Client: The target is a carrier domain-containing protein from Actinomycetes, possibly just one domain of it.

Target sequence: MTSTQSTHSEVFTVVREVVSDILPEVTDIPGHKHLKDLGADSVDRVEIILALMDHFGVQAPMSDFSAVPDVDRLVAFLAERSTR

Starting binder: NKRIKIEIIDLIDRMFRLVYRAYKKKGVDPREVASFFFEQIIDELKEMGADESILDEFIKFMLEVLKSDKNDEEFFDLFKKKYLKFKDFVRQQ

Folding the sequences together gives this model.
Amino acid sequence: MTSTQSTHSEVFTVVREVVSDILPEVTDIPGHKHLKDLGADSVDRVEIILALMDHFGVQAPMSDFSAVPDVDRLVAFLAERSTR
Amino acid sequence: NKRIKIEIIDLIDRMFRLVYRAYKKKGVDPREVASFFFEQIIDELKEMGADESILDEFIKFMLEVLKSDKNDEEFFDLFKKKYLKFKDFVRQQ
């Protein structure tokens, strides 16, 4: 257990902030939607993933994010792998 | 067709800028960033309706870059060269 302070709620808040910085037109982030369904093209998604990996100190390979189907699972993925 | 080409070039230009930023940033492996981009962009090109010749050329670009066993500077120089070649190909279609 390398992360003891990151909760789903706290991680979701950071995800919302990162998405809003990169996609400023997005006002609501339903957890059941994939980032592409929020209007993020492939480049936007990579930029979001890089920012989130940097924020949480995630050391997993970037390719592990390919199977993540929506924002709720992205939040869980980050919470499980956060070193902060 | 012409609109699709413009959209592809825009996507690839934005990819290049992000790989360049990764290359300049300490502690980030530009090869890993580029590899992940290649994975994501193939799917995007298919969804946009890129024809097989564009897809094949993009895969060639990917393979030539990812086979490289070069330091970061040499890797980025190769990436830039092949990125420019791919854009020229798309423009000529």

Consultant: Every structure here is modelled, and every verdict on binding is a prediction drawn from the modelled interface, not a measurement.

Client: The first step mutates the binder with Lys25Val. Lys25 forms a salt bridge with target Asp54. What happens?

Consultant: Predicted affinity is about the same, so the starting design remains the template, the best design so far. Val25 has no steady contact, but binder Lys26 takes over the bridge, which probably compensates.

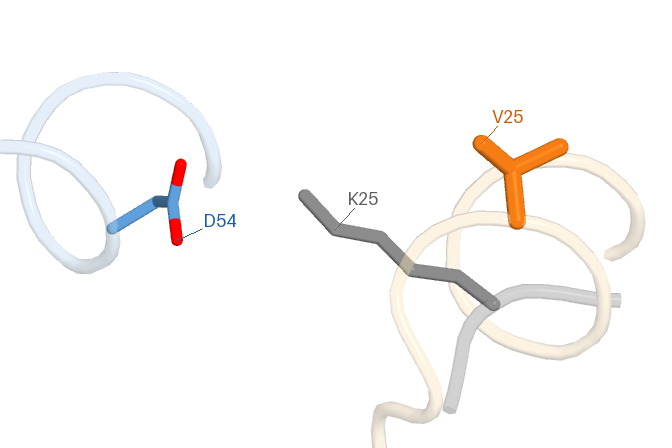
Lys25Val near target Asp54, with the old side chain gray, the new one orange and target residues blue. Each close-up shows one of several predicted models, with close polar atoms joined by dashes; the description keeps to bonds found in a majority of the models.

Client: What about Lys26Gln, Phe37Ile, Ile41Val and Glu44Asp together? Lys26 has no steady partner, Phe37 rests on target Val43 and Val46, Ile41 grazes target Ser42, and Glu44 packs against that serine.

Consultant: This is predicted to bind more tightly and becomes the template. Asp44 hydrogen-bonds to the side chain and backbone of target Ser42, despite the like charge of target Asp41 nearby. Ile37 keeps both valine contacts, while binder Gln40 trades target Val46 for Ser42 and a hydrogen bond to Arg45. The new hydrogen bonds may help, but no single mutation can be credited.

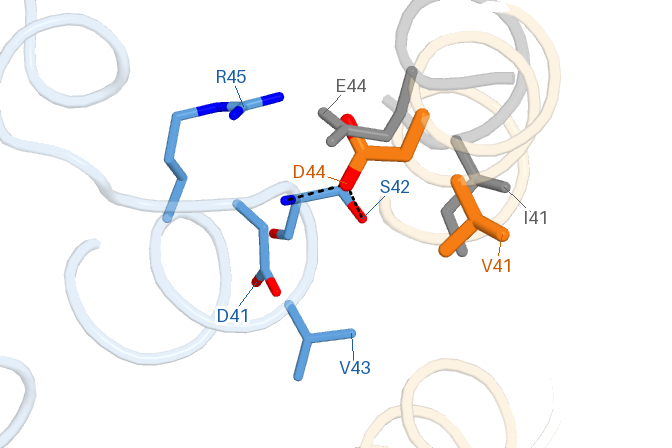
Glu44Asp and Ile41Val with target Asp41, Ser42, Val43 and Arg45.

Client: Binder Leu18, in the first helix, lies against target Val46, Glu47 and Leu50. How does Leu18Tyr fare?

Consultant: It is expected to be a far weaker binder, with no reliable placement on the target. The ring is probably too large for a site that fits leucine.

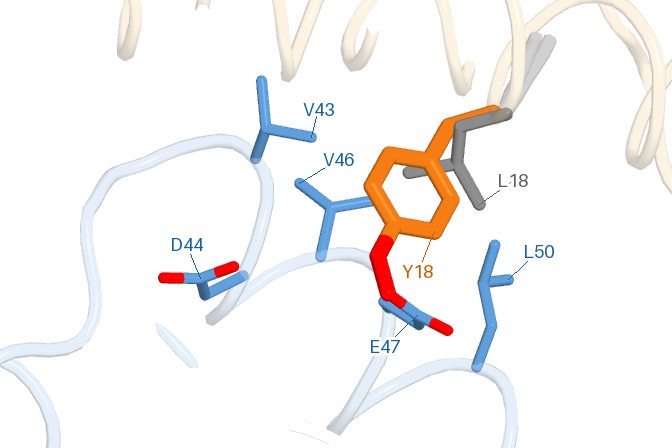
Leu18Tyr with target Val46, Glu47 and Leu50.

Client: And Phe36Met? From the second helix, Phe36 touches target Val46, Ile49, Met62 and Ser63.

Consultant: Predicted affinity is much lower, and the binding arrangement becomes uncertain. A flexible methionine may not cover this largely hydrophobic patch as a flat ring does.

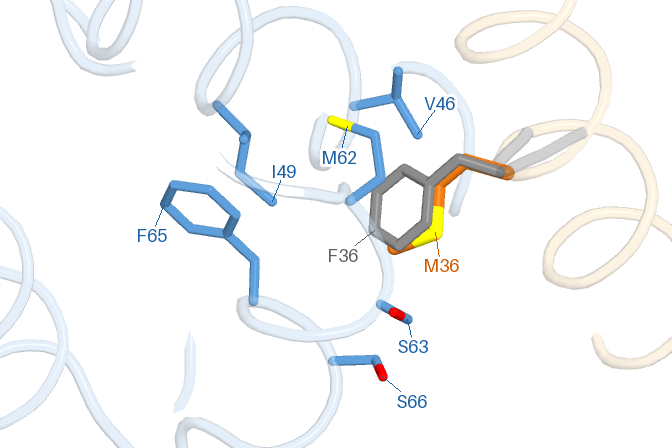
Phe36Met with target Val46, Ile49, Met62 and Ser63.

Client: Binder Met15 only brushes target Val43. What does Met15Gly do?

Consultant: It is predicted to strengthen binding and is carried forward. Gly15 remains marginal, but contacts shift: binder Leu18 gains target Val43 as binder Arg14 and Ile37 lose it, and binder Gln40 regains target Val46. Glycine usually costs helix stability, but removing bulk here may let the helices settle better against the target.

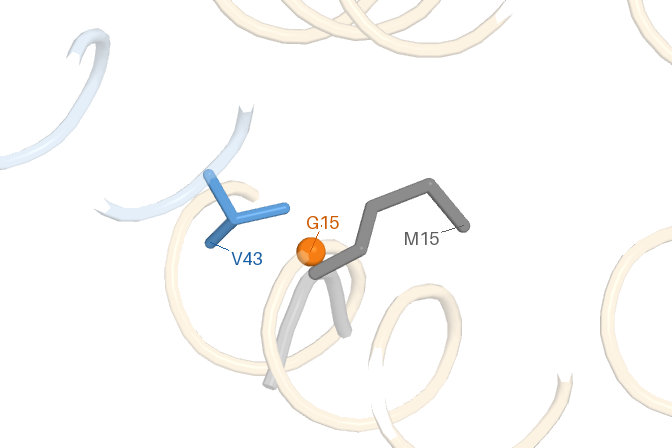
Met15Gly beside target Val43.

Client: Next is Asp44Gln. Binder Asp44 hydrogen-bonds to target Ser42 and sits close to target Asp41.

Consultant: The variant is predicted to bind better, making it the new template. Gln44 keeps the serine contacts without the negative charge, which likely relieves repulsion. Elsewhere, binder Ala22 and Gln26 reach target Leu50, while binder Lys25 loses its salt bridge.

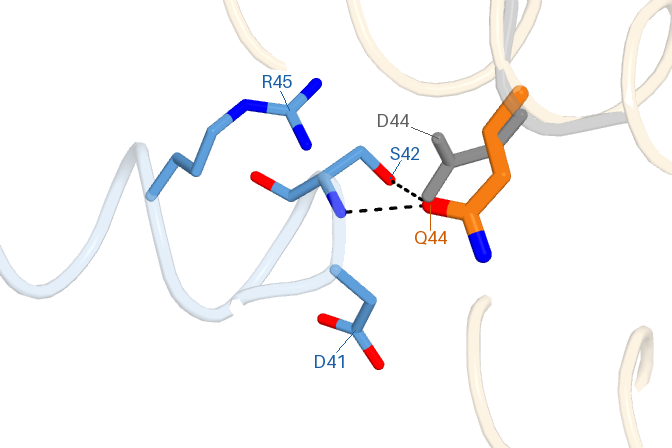
Asp44Gln with target Asp41, Ser42 and Arg45.

Client: Binder Gln40 hydrogen-bonds to target Arg45 and leans on target Val46. What comes of Gln40Glu?

Consultant: It is predicted to weaken binding greatly. Glu40 forms a salt bridge with that arginine, but binder Ala22 and Gln26 leave target Leu50. The bridge may not repay the cost of stripping water from a charge beside a valine.

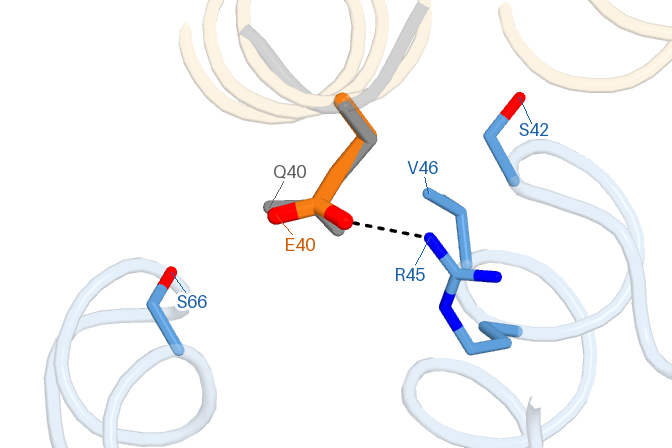
Gln40Glu with target Ser42, Arg45, Val46 and Ser66.

Client: How about Gln26Leu? Gln26 hydrogen-bonds to the backbone of target Leu50 and touches both that residue and target Asp54.

Consultant: Predicted binding hardly changes, and the template stays. Leu26 keeps only the Asp54 contact, suggesting that the hydrogen bond is dispensable.

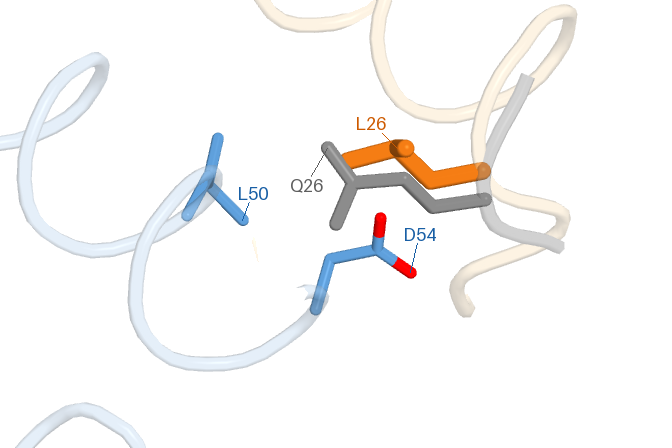
Gln26Leu with target Leu50 and Asp54.

Client: Another step combines Arg14Gly, Arg21Leu, Gln26Leu and Gln40Arg. Arg14 pairs with target Asp41 and Asp44, and Arg21 with target Glu47. The glutamines contact target Leu50, Asp54, Arg45 and Val46.

Consultant: That design is predicted to bind far worse and finds no convincing pose. Gln26Leu is neutral alone, so suspicion falls on removing the bridging arginines or placing a positive charge beside target Arg45.

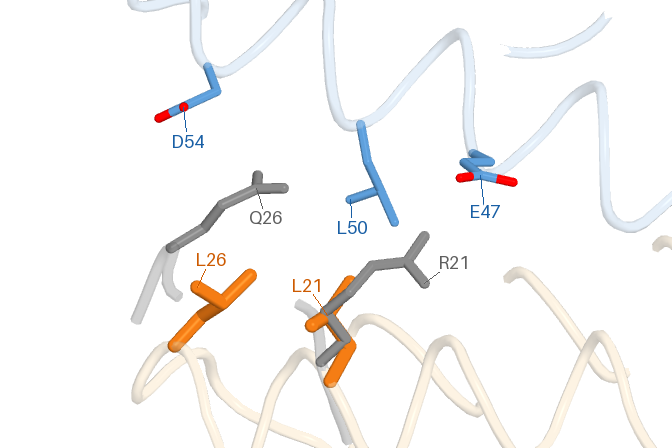
Gln26Leu and Arg21Leu laid onto the template's pose, with target Glu47, Leu50 and Asp54.

Client: Binder Val41 skims target Ser42 and Val43. Does Val41Ala matter?

Consultant: It is expected to bind about equally well, so valine stays. Ala41 still grazes the serine, while binder Gln44 loses its hydrogen bond to that side chain and meets target Asp41. Valine's extra bulk seems to add little.

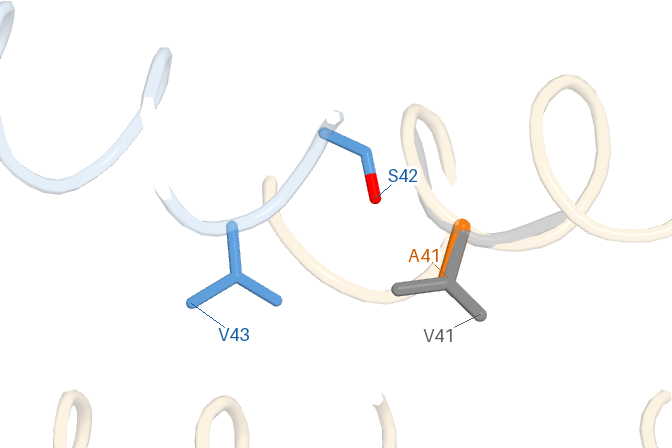
Val41Ala with target Ser42 and Val43.

Client: What of Ala22Tyr, where the alanine sits against target Leu50?

Consultant: Predicted affinity is far lower. Tyr22 still touches the leucine, but binder Gln26 loses its hold on target Leu50 and Asp54. The ring may prop this end of the helix away.

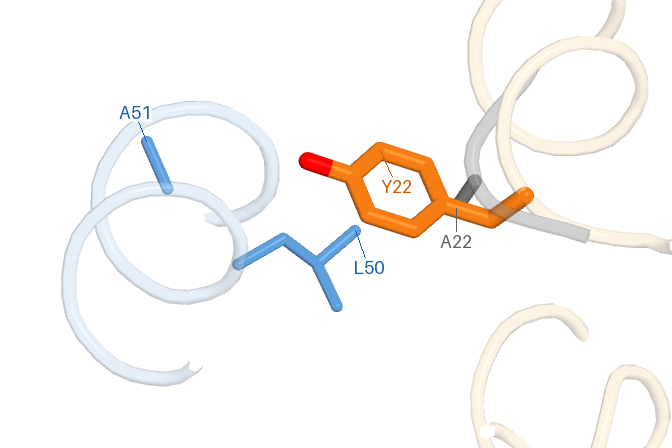
Ala22Tyr with target Leu50 and Ala51.

Client: And Phe36Tyr, at the ring resting on target Val46, Ile49, Met62 and Ser63?

Consultant: It is predicted to bind more weakly. Tyr36 keeps the same partners, though binder Ala22 and Gln26 slip off target Leu50. Its hydroxyl may be poorly accommodated in this mostly nonpolar site.

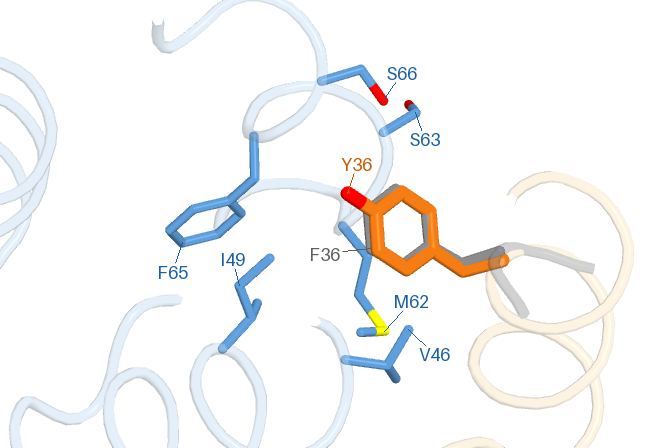
Phe36Tyr with target Val46, Ile49, Met62 and Ser63.

Client: Take Leu11Ala, Gln26Ile, Phe36Trp and Val41Met together. Leu11 rests on target Val43, Gln26 on target Leu50 and Asp54, and Phe36 on that same patch, while Val41 brushes target Ser42 and Val43.

Consultant: The combination is expected to be a much weaker binder. Ala11 nearly loses target Val43 as Met41 moves against it, Ile26 keeps only target Asp54, and Trp36 swaps target Ser63 for Phe65. Binder Glu32 also loses its hydrogen bond to target Met62. The redistributed bulk may spoil the fit, but the blame cannot be divided.

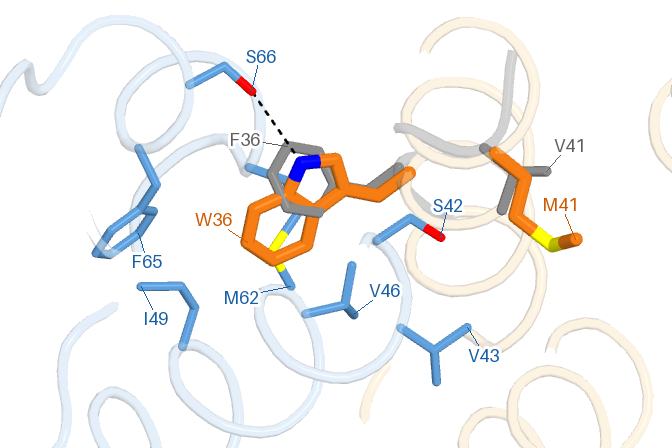
Phe36Trp and Val41Met with target Val43, Val46, Ile49, Met62 and Phe65.

Client: Gln26Lys restores the starting residue where glutamine contacts target Leu50 and Asp54. What follows?

Consultant: The reversal is predicted to weaken binding. Lys26 holds no steady contact, and binder Ala22 loses target Leu50. Since leucine is tolerated here, staying against the target seems to matter more than hydrogen bonding.

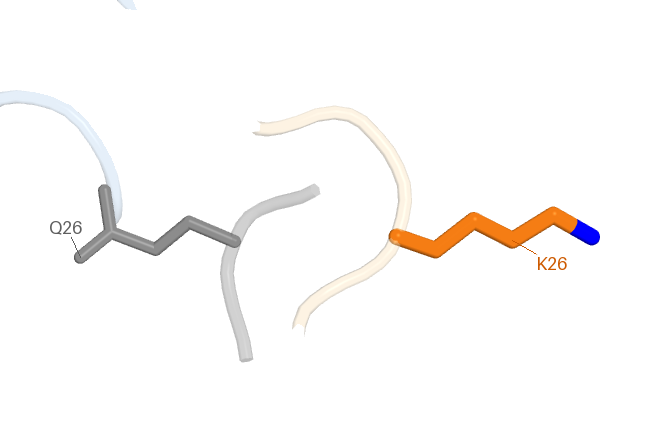
Gln26Lys, with the template laid onto the variant's pose.

Client: What does Val41Leu do, given valine's light touch on target Ser42 and Val43?

Consultant: It is predicted to bind much more weakly. Leu41 remains peripheral, yet binder Leu18 and Ala22 both lose target Leu50. With alanine tolerated, a plausible reading is that the larger side chain shifts how the helices sit.

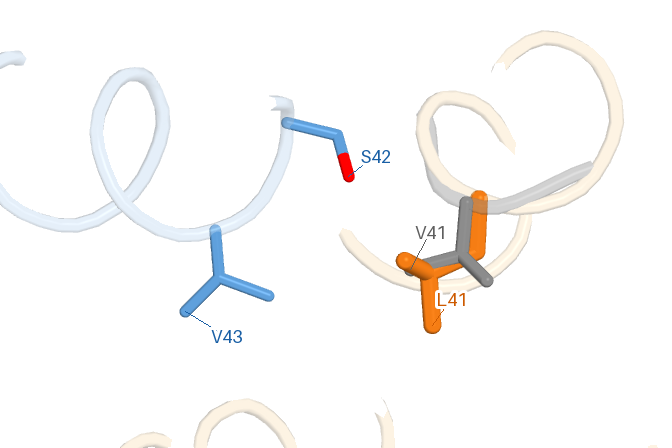
Val41Leu with target Ser42 and Val43.

Client: Binder Gly15 hardly reaches target Val43. How does Gly15Leu turn out?

Consultant: Predicted affinity is sharply lower. Leu15 gains no real contact, and binder Ala22 and Gln26 come away from target Leu50. Glycine outdoing both leucine and methionine suggests there is little room here.

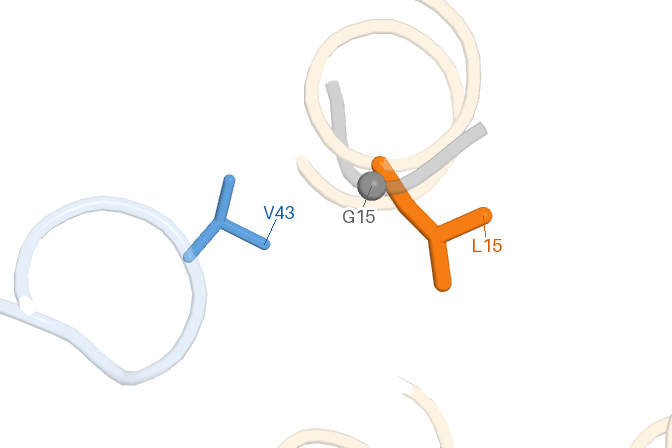
Gly15Leu beside target Val43.

Client: Now consider Arg21Tyr, Gln26Glu, Val33Ser and Glu47Arg. Arg21 bridges to target Glu47, Gln26 meets target Leu50 and Asp54, Val33 covers target Leu50 and Met62, and the binder's own Glu47 pairs with target Lys36.

Consultant: Together they are predicted to weaken binding severely, leaving no dependable pose. Lost salt bridges, lost hydrophobic packing and like charges near target Asp54 and Lys36 could all contribute.

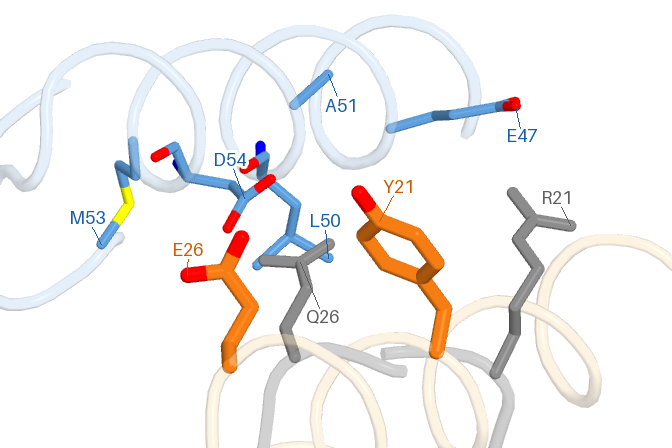
Gln26Glu and Arg21Tyr with target Glu47, Leu50 and Asp54.

Client: What about Arg14Lys, Leu18Ala, Ile37Ser and Glu47Arg? Arg14 bridges to target Asp41 and Asp44, Leu18 and Ile37 share target Val46, and binder Glu47 pairs with target Lys36.

Consultant: A far weaker binder is expected, and its position on the target is unresolved. Shrinking two hydrophobic side chains plausibly hollows out the interface, although the changes to charged residues may also count.

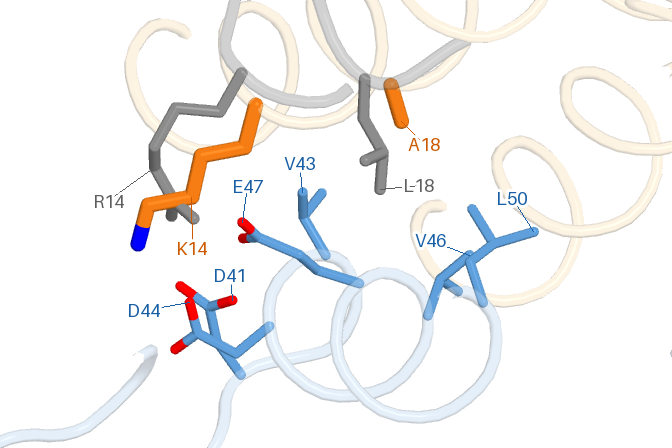
Leu18Ala and Arg14Lys laid onto the template's pose, with target Asp41, Asp44, Val46 and Leu50.

Client: And Leu11Val, Glu32Trp, Phe36Leu and Val41Ile? Leu11 contacts target Val43, which Val41 grazes. Glu32 hydrogen-bonds to the backbone of target Met62, part of the patch under binder Phe36.

Consultant: This set is predicted to bind much worse, with no trustworthy pose to inspect. Losing the ring at 36 echoes Phe36Met, but that cause is not isolated.

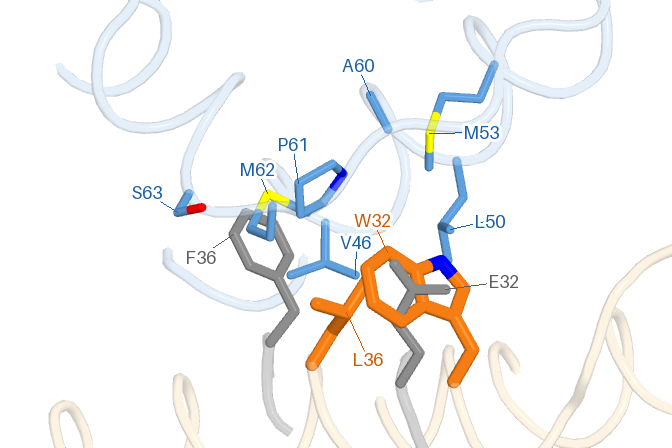
Phe36Leu and Glu32Trp with target Val46, Leu50, Pro61 and Met62.

Client: Which design is best overall?

Consultant: The template from the sixth step, which is predicted to bind far more tightly than the start. It carries Met15Gly, Lys26Gln, Phe37Ile, Ile41Val and Glu44Gln, the last by way of aspartate.

Final binder: NKRIKIEIIDLIDRGFRLVYRAYKKQGVDPREVASFIFEQVIDQLKEMGADESILDEFIKFMLEVLKSDKNDEEFFDLFKKKYLKFKDFVRQQ

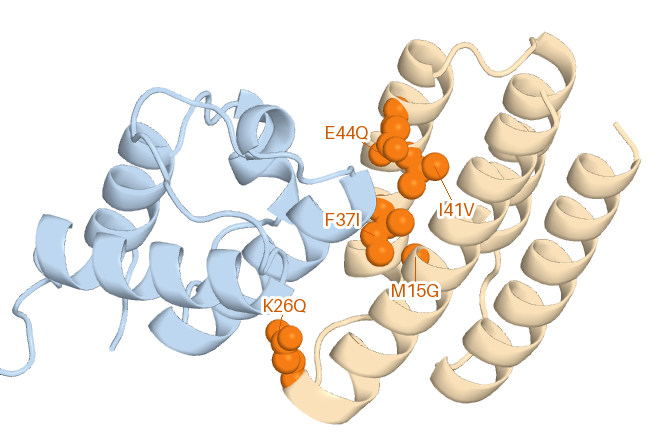
The final complex, with the target pale blue, the binder pale orange and side chains that differ from the start as orange spheres.

Client: So what does this target want from a binder?

Consultant: The predictions favor closely fitted hydrophobic side chains, binder Leu11, Leu18, Ala22, Val33, Phe36 and Ile37, over target Val43, Val46, Ile49, Leu50 and Met62. Single mutations support leucine at 18, alanine at 22 and phenylalanine at 36. Small residues also suit binder positions 15 and 41, though they scarcely touch the target.

Around that core, the predictions favor neutral glutamines at binder 40 and 44, facing target Arg45 and Ser42, and glutamine or leucine at binder 26. The salt bridges of binder Arg14, Arg21 and Glu47 look worth keeping, though these residues change only in combinations. The bridge from binder Lys25 seems optional, since it returns in several variants predicted to bind worse.

On the binder, the predictions argue against added bulk at 15, 18, 22 and 41, replacing Phe36, lysine at 26, and negative charge at 40 or 44.